Mutating a minibinder against a ClbS/DfsB family protein

The target was a ClbS/DfsB family four-helix bundle protein.

Target sequence: MSSIPQNKDELINAITFVSGRLLDDYRSIPDELSRTIAIEGNVKGTAISVCDTLAYLIGWGKLVLKWYSLQSQGQSVDFPETGYKWNQLGLLAQSFQKDYQNWDYPSLQSEFTTTTQDILLLVVSLDNHALYGVCWYEKWTLGRMIQFNTSSPMKNVRTKVRRFKKINGIR

Starting binder sequence: MSVKSLLDMFYYLYWFFQDAYNDDDDDDDDDAEEAFEDLNSAMNSLEDSLENGGDSLTDDDYEKYMKLLDRTEEVLDS

The two are predicted to dock like this:
């Protein structure tokens, strides 16, 4: 079986599985460690906190929801985001961190959960043809774009978060 | 599809791919290493083409880059 979701059910399963495992990891990390700058950042040579990983995931998740919402309303989408080009994803990721810099750890976990739930509700509301039967952005289907912004970065973040836990003797 | 559109797709894919494989210095996954090298080479070639005044590809080059995107996506999520 391909690890890339190829239909609606596989997409739902991929997002549900990895987000659930990741939330378990976040719950095991004490709040007092959540802003410690100790995780390799998404921009080479930078370091970030556990809270910053949540901001990163929320940012990408909300972005795909925004893309869909605008397109479904007949409005143009400034991909990847207004003011950013595709070769500026490091700057975009840093803008997510800044957006959430004053949020506490429980609120970030709650927002990640809500964002993930909103994405799953969107996927459930669409049929397989809407998700995988037509191209949505260049060569990619909407389902693929959702997966790029959700389960893919969640898997990457989970690797970093689990390393942080190991280094700090958590679990 | 234009050179710029392909390059934009490669930038997007590359962002998540480099995140997945930068955390292991001694990763001996031959498929992942090959995909990473091919992805970098493709991005460099497309950047060179765009810089040298071309925003179009031959049909053969287009198919080559589209196959690379598909293969890289499969490695990324394995």
């Amino acid at each position: 079986m391909s690890s890339i979701p190829q239909n609606k059910d596989e997409l739902i399963n991929a997002i549900t599985f990895v987000s659930g495992r990741l939330l378990d990891d976040y719950r095991s990390i004490p709040d007092e460690l959540s802003r410690t700058i100790a995780i390799e950042g998404n921009v080479k040579g930078t370091a970030i906190s556990v809270c910053d990983t949540l901001a990163y995931l929320i940012g990408w998740g909300k972005l795909v929801l925004k893309w869909y919402s605008l397109q479904s309303q007949g409005q143009s989408v400034d991909f990847p985001e207004t003011g950013y080009k595709w070769n500026q994803l490091g700057l975009l990721a840093q803008s997510f961190q800044k957006d959430y810099q004053n949020w506490d750890y429980p609120s970030l976990q709650s927002e990640f959960t809500t964002t993930t739930q909103d994405i799953l509700l969107l996927v459930v509301s669409l049929d397989n043809h809407a998700l995988y039967g037509v191209c949505w952005y260049e060569k990619w289907t909407l389902g693929r774009m959702i997966q790029f912004n959700t389960s893919s970065p969640m898997k990457n973040v989970r690797t970093k978060v689990r390393r942080f836990k190991k280094i700090n003797g958590i679990r | 599809m234009s050179v710029k559109s392909l390059l934009d797709m490669f930038y997007y894919l590359y962002w998540f791919f480099q995140d997945a494989y930068n955390d292991d210095d001694d990763d001996d996954d031959d498929d992942a290493e090959e995909a990473f090298e091919d992805l970098n080479s493709a991005m460099n070639s497309l950047e060179d083409s765009l810089e040298n005044g071309g925003d179009s590809l031959t049909d053969d080059d287009y198919e080559k880059y589209m196959k690379l995107l598909d293969r890289t996506e499969e490695v990324l999520d394995s």

All structures and binding outcomes here were computed predictions about the interface, and none was checked by experiment.

1. The first variant put asparagine in place of binder Asp70, which formed a salt bridge from helix 3 to target Lys139. The mutation was predicted to be beneficial, and this variant became the template, the best design so far. Asn70 hydrogen-bonded to the same lysine, suggesting that a neutral polar partner was sufficient there.

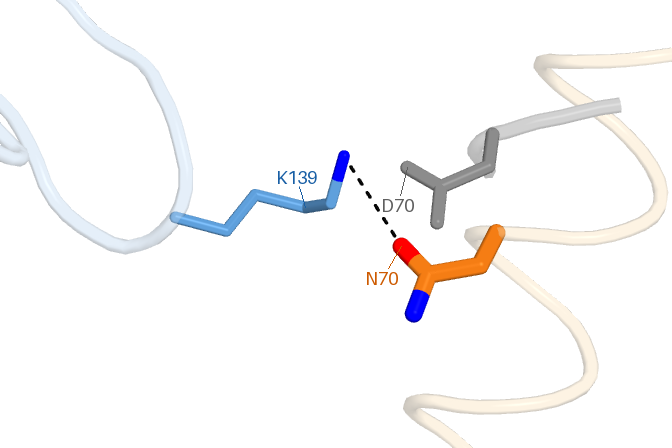
Asparagine in place of Asp70 beside target Lys139, with the old side chain gray, the new one orange and the target blue. Dashes in these pictures mark polar contacts in a single prediction; some don't hold up in repeat predictions, and the text doesn't count them.

2. Helix 1 received glutamate in place of Met9 and serine in place of Asp19. Met9 had rested against target Glu138, Lys139 and Trp140, while Asp19 hydrogen-bonded to target Asn42, touched Asn156 and formed a salt bridge with Lys160. Predicted affinity decreased sharply, and the binder could not be placed reliably. Either charging a nonpolar contact or shortening a polar one could have been responsible.

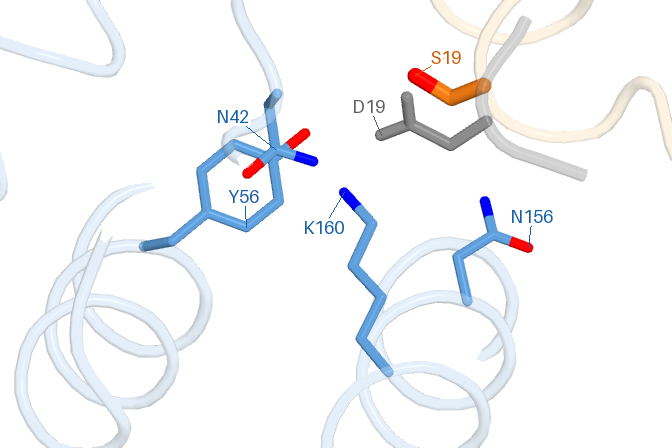
Serine in place of Asp19, overlaid on the template's pose, with target Asn42, Tyr56, Asn156 and Lys160.

3. Next came threonine in place of Tyr11, which lay against target Trp86 and Asn87, and glutamine in place of Ala20, which grazed target Asn156. The variant was far inferior by the score. Thr11 kept both neighbors and Gln20 reached target Pro153 and Asn156, but binder Tyr12 lost its contact with target Met145 and its hydrogen bond to Asn149. The pair may have unsettled the seating of helix 1.

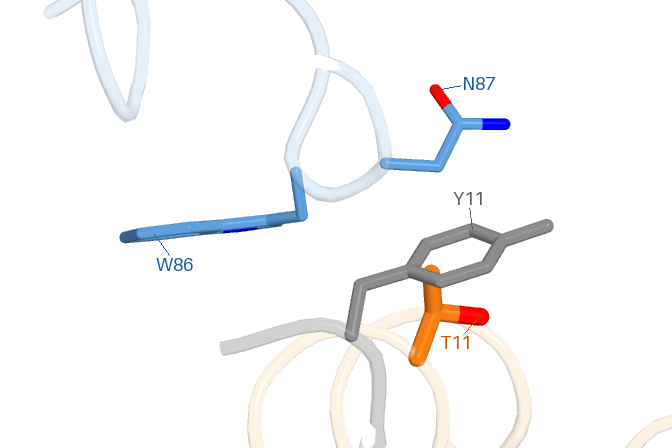
Threonine in place of Tyr11, with target Trp86 and Asn87.

4. This variant carried tryptophan in place of Phe16, asparagine in place of Ala20 and isoleucine in place of Glu73. Phe16 had contacted target Trp60, Phe148, Pro153 and Asn156, the last also brushed by Ala20. Glu73 had formed salt bridges with target Lys139 and Arg144 and a hydrogen bond to Trp140. By the model, binding became much less likely. Trp16 reached target Tyr56, but Ile73 made only nonpolar contacts, and binder Leu69 and Asn70 let go of target Lys139. Losing that polar network was a plausible cause, though it was not isolated.

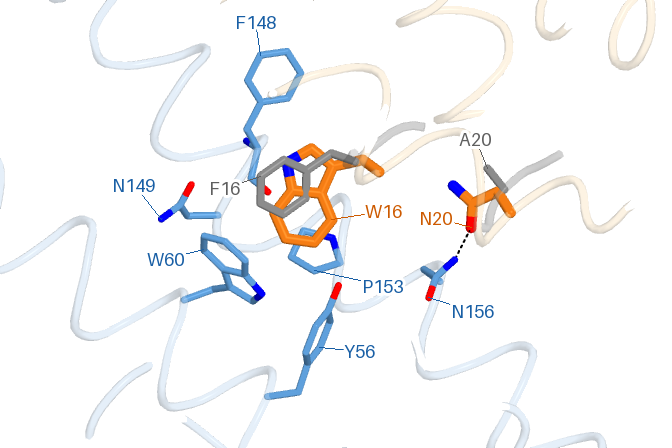
Tryptophan in place of Phe16 and asparagine in place of Ala20, with target Tyr56, Trp60, Phe148, Asn149, Pro153 and Asn156.

5. Glutamate went in place of Asp8, which touched target Trp86, and aspartate in place of Ala20, near target Asn156. Together they were predicted to be strongly deleterious. Glu8 gained a hydrogen bond to target Tyr137 but sat close to Glu138, while Asp20 still made little contact. Repulsion between the two glutamates may have contributed.

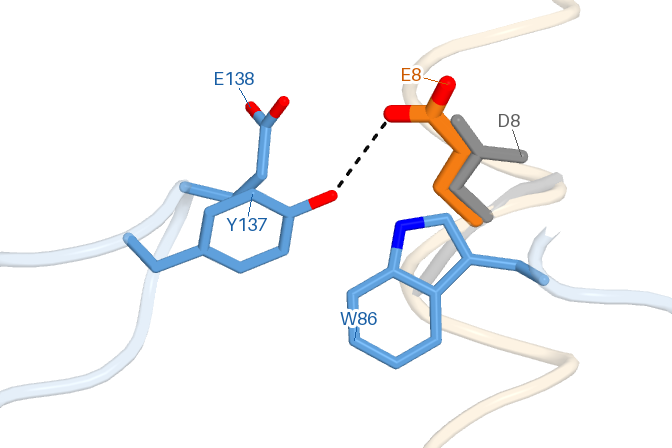
Glutamate in place of Asp8, with target Trp86, Tyr137 and Glu138.

6. Two acids became amides, with asparagine in place of Asp8, beside target Trp86, and glutamine in place of Asp19, the partner of target Asn42, Asn156 and Lys160. Predicted affinity increased, and both mutations entered the template. Asn8 stayed against target Trp86. Gln19 gave up the salt bridge but hydrogen-bonded to both the backbone and side chain of target Asn42. Its longer reach, or less negative charge near target Glu138, could have explained the gain.

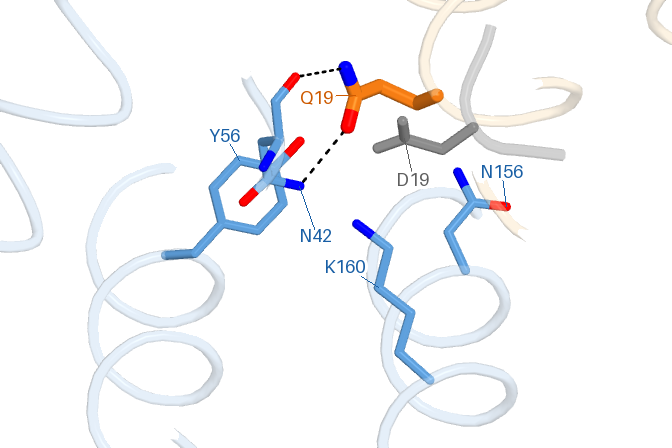
Glutamine in place of Asp19, with target Asn42, Tyr56, Asn156 and Lys160.

7. Asparagine in place of Phe16, which now leaned on target Phe148, was paired with methionine in place of Ser49, a helix 2 residue without a consistent target contact. This variant was much less likely to bind, by the model. No dependable arrangement of the complex emerged, so contacts could not explain the loss or assign it to either mutation.

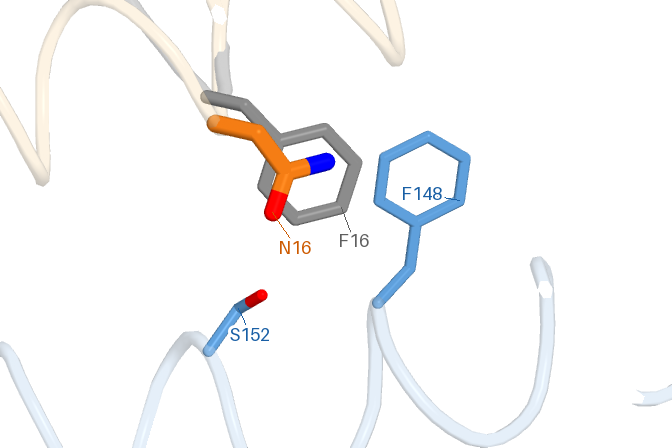
Asparagine in place of Phe16, with target Phe148 and Ser152.

8. The binder received glutamate in place of Tyr12 and glycine in place of Asn22. Tyr12 had nestled among target Trp86, Leu89, Trp140, Met145 and Phe148 and hydrogen-bonded to Asn149, whereas Asn22 only skimmed target Glu40. Predicted affinity fell steeply, leaving the binder's position uncertain. A charge would probably be costly in that hydrophobic pocket, and glycine may also have loosened the helix.

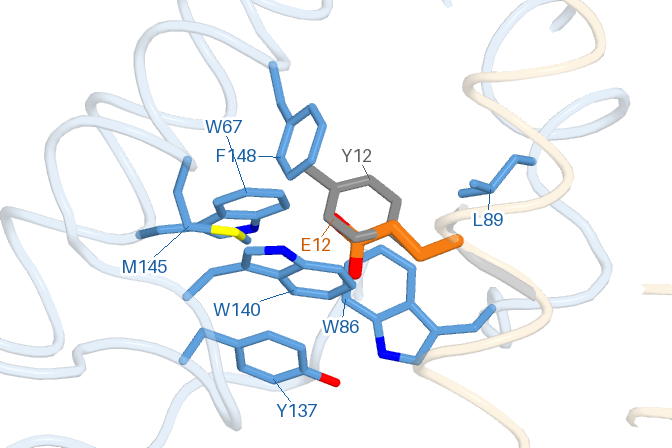
Glutamate in place of Tyr12, overlaid on the template's pose, with target Trp67, Trp86, Leu89, Tyr137, Trp140, Met145 and Phe148.

9. This variant combined isoleucine in place of Asn8, glutamine in place of Tyr11 and methionine in place of Trp15. On the target, Asn8 had touched Trp86, Tyr11 had touched Trp86 and Asn87, and Trp15 had spanned Asn42, Tyr56, Leu89, Gly90 and Ala93. The set was predicted to be highly deleterious and gave no trustworthy complex. Removing two aromatic rings may have sacrificed too much packing surface.

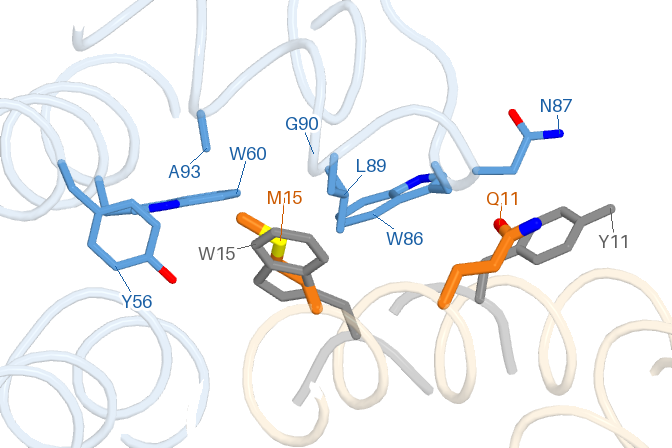
Methionine in place of Trp15 and glutamine in place of Tyr11, with target Tyr56, Trp60, Trp86, Asn87, Leu89, Gly90 and Ala93.

10. Histidine went in place of Met1, lysine in place of Ala20 and leucine in place of Asp28. Ala20 had lightly touched target Asn156, and the other two sat in loops with no lasting target contact. The variant was superior by the score and became the template. The new residues engaged the target no more than the old ones, so contacts did not explain the improvement.

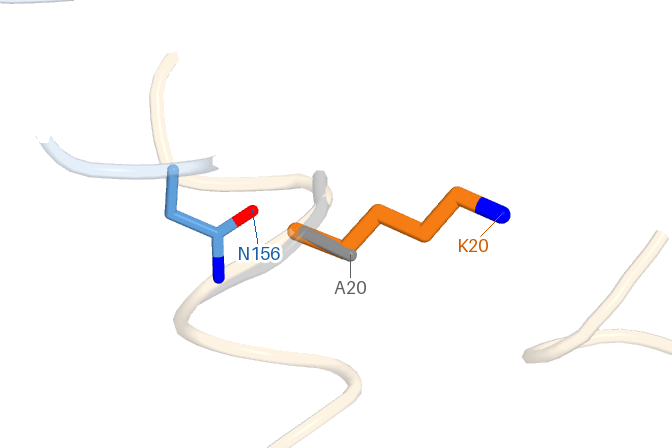
Lysine in place of Ala20, with target Asn156.

11. The next mutations were valine in place of Trp15, lysine in place of Phe16 and glutamine in place of Leu69. Trp15 had covered target Tyr56, Trp60, Leu89, Gly90 and Ala93, Phe16 had met target Phe148, and Leu69 had met target Lys139. Predicted affinity decreased greatly, and the model found no convincing placement. Shrinking one hydrophobic side chain while making two others polar probably removed too much nonpolar contact.

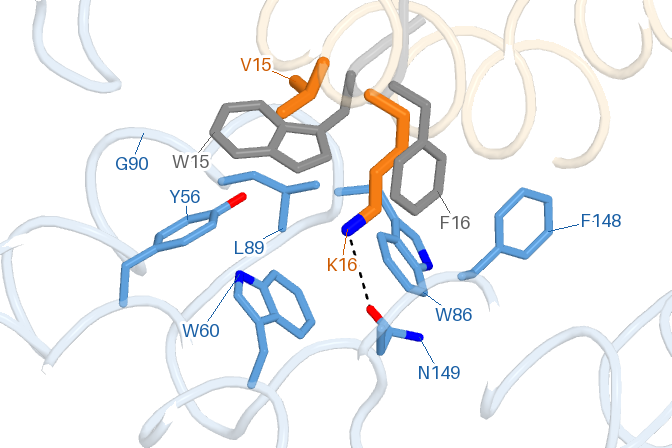
Valine in place of Trp15 and lysine in place of Phe16, with target Tyr56, Trp60, Trp86, Leu89, Gly90, Phe148 and Asn149.

12. A single mutation put lysine in place of Ser5, which hydrogen-bonded to target Glu138. It was predicted to be neutral, and the template was kept. Lys5 lay against the glutamate without forming a salt bridge, apparently trading one modest contact for another.

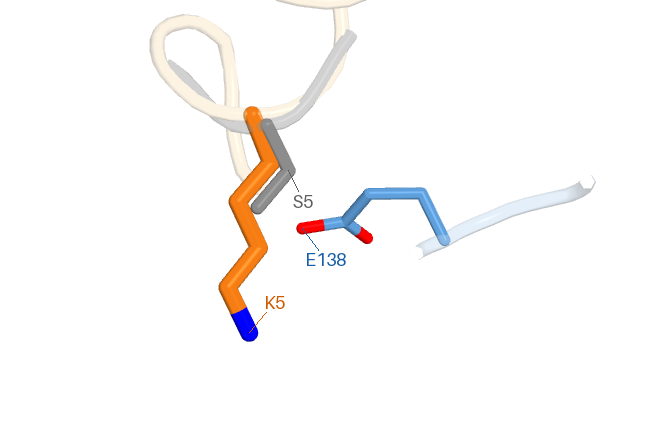
Lysine in place of Ser5, with target Glu138.

13. Arginine in place of Ser5 came with isoleucine in place of Trp15 and leucine in place of Phe16. The old residues had contacted, respectively, target Glu138, the target patch around Tyr56 and Leu89, and target Phe148. By the score, the variant was inferior. Arg5 gained a salt bridge to target Glu138 and Leu16 kept its neighbor, but Ile15 reached only target Leu89, and binder Gln19 lost its hold on target Asn42. Those losses likely outweighed the new charge pair.

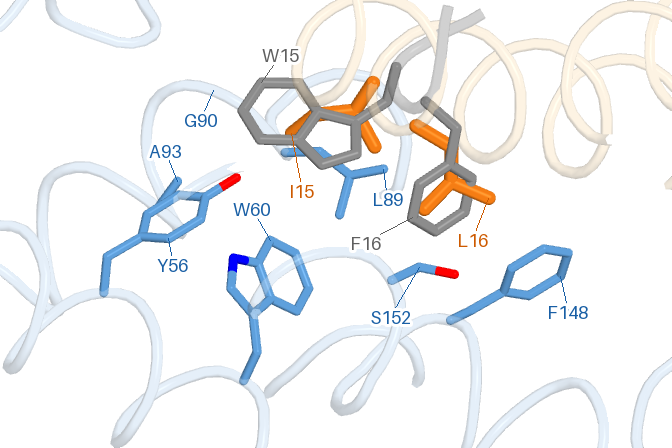
Isoleucine in place of Trp15 and leucine in place of Phe16, with target Tyr56, Trp60, Leu89, Gly90, Ala93, Phe148 and Ser152.

14. Phenylalanine in place of Tyr21 and glutamate in place of Ser56 altered two binder positions that had no regular target partner. Predicted affinity was essentially unchanged, and neither mutation was retained. Both new residues stayed off the interface. Binder Trp15 lost its contact with target Trp60, and Gln19 its hydrogen bond to target Tyr56, suggesting that these particular interactions mattered little.

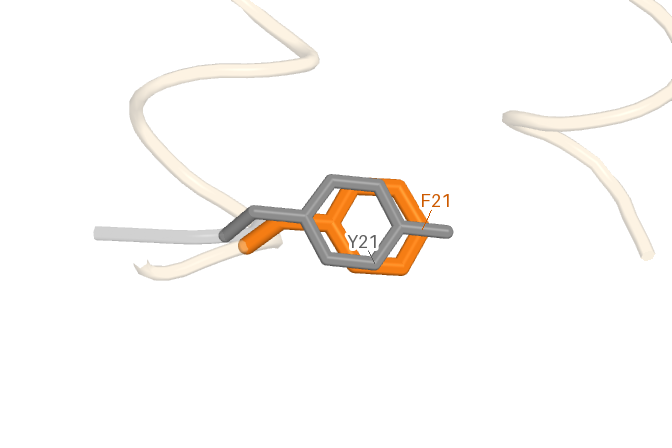
Phenylalanine in place of Tyr21, with no target residue near enough to draw.

15. Asparagine was tried alone in place of Phe16, the neighbor of target Phe148. The variant was about as likely to bind as the template, by the model, and was not adopted. Asn16 kept that contact, so the ring appeared dispensable. The loss in variant 7 may therefore have involved Met49 or the combination, although the template had also changed since then.

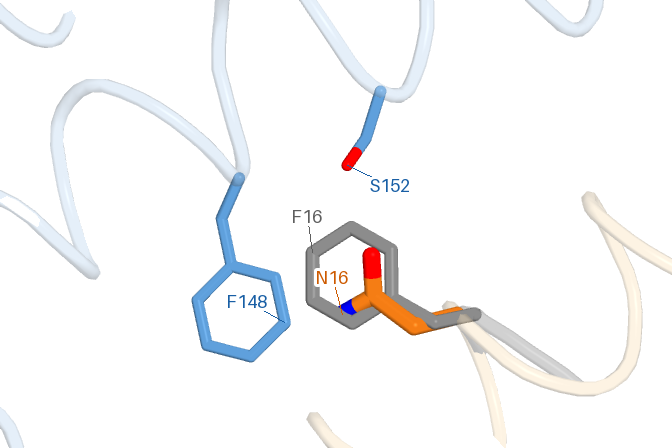
Asparagine in place of Phe16, beside target Phe148 and Ser152.

16. This variant had isoleucine in place of Met9, glutamate in place of Tyr12 and aspartate in place of Glu73. Met9 had lain along target Glu138 to Trp140, Tyr12 had filled the pocket around target Met145, and Glu73 had linked target Lys139, Trp140 and Arg144. The combination was predicted to be severely deleterious, with no reliable binding geometry. As in variant 8, burying Glu12 was a likely problem, and the shorter Asp73 may have struggled to reach its partners.

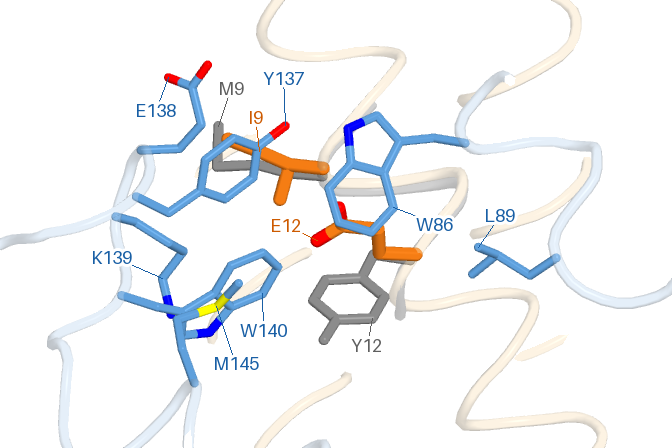
Glutamate in place of Tyr12 and isoleucine in place of Met9, overlaid on the template's pose, with target Trp86, Leu89, Tyr137, Glu138, Lys139, Trp140 and Met145.

17. Isoleucine in place of Met9 was joined by histidine in place of Tyr11 and tyrosine in place of Gln19. On the target, Met9 had touched Glu138 to Trp140, Tyr11 had touched Trp86 and Asn87, and Gln19 had hydrogen-bonded to Asn42 and Tyr56. The variant proved far inferior by the score. His11 kept both neighbors, Ile9 lost target Lys139, and Tyr19 lay against target Asn42 and Asn156 without the glutamine's hydrogen bonds. Their loss may have mattered, but no mutation could be singled out.

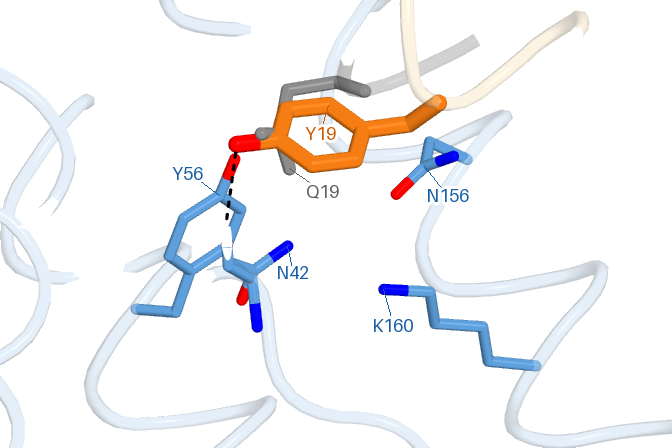
Tyrosine in place of Gln19, with target Asn42, Tyr56, Asn156 and Lys160.

The best design was variant 10, far superior to the start by the score and with a confidently predicted interface. It carried His1, Asn8, Gln19, Lys20, Leu28 and Asn70.

Final binder sequence: HSVKSLLNMFYYLYWFFQQKYNDDDDDLDDDAEEAFEDLNSAMNSLEDSLENGGDSLTDDDYEKYMKLLNRTEEVLDS

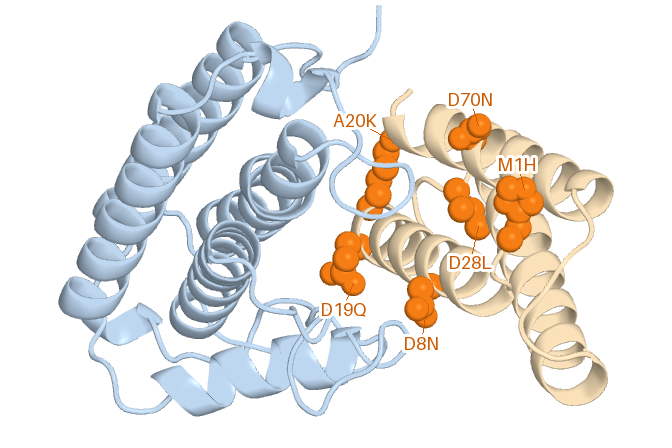
The whole final complex, with the target pale blue, the binder pale orange and side chains that differ from the start as orange spheres.

Against this target, the predictions favored an aromatic face on binder helix 1: Tyr12 in the pocket lined by target Trp86, Trp140, Met145 and Phe148, Trp15 across target Tyr56 and Leu89, and Tyr11 against target Trp86 and Asn87. Met9 extended this face toward target Trp140. Neutral amides suited binder positions 8, 19 and 70, with Gln19 hydrogen-bonding to target Asn42. On helix 3, acidic Glu73 paired with target Lys139 and Arg144, and Asp77, which was never mutated, also paired with that arginine. Binder positions 5, 16, 21 and 56 each tolerated at least one substitution.

The predictions disfavored variants with an acid at binder position 9 or 12, a smaller side chain at 11 or 15, serine or tyrosine at 19, a replacement for Glu73, or glutamate at 8 together with aspartate at 20. All of these cautions came from variants with several mutations, so each position's share remained an inference.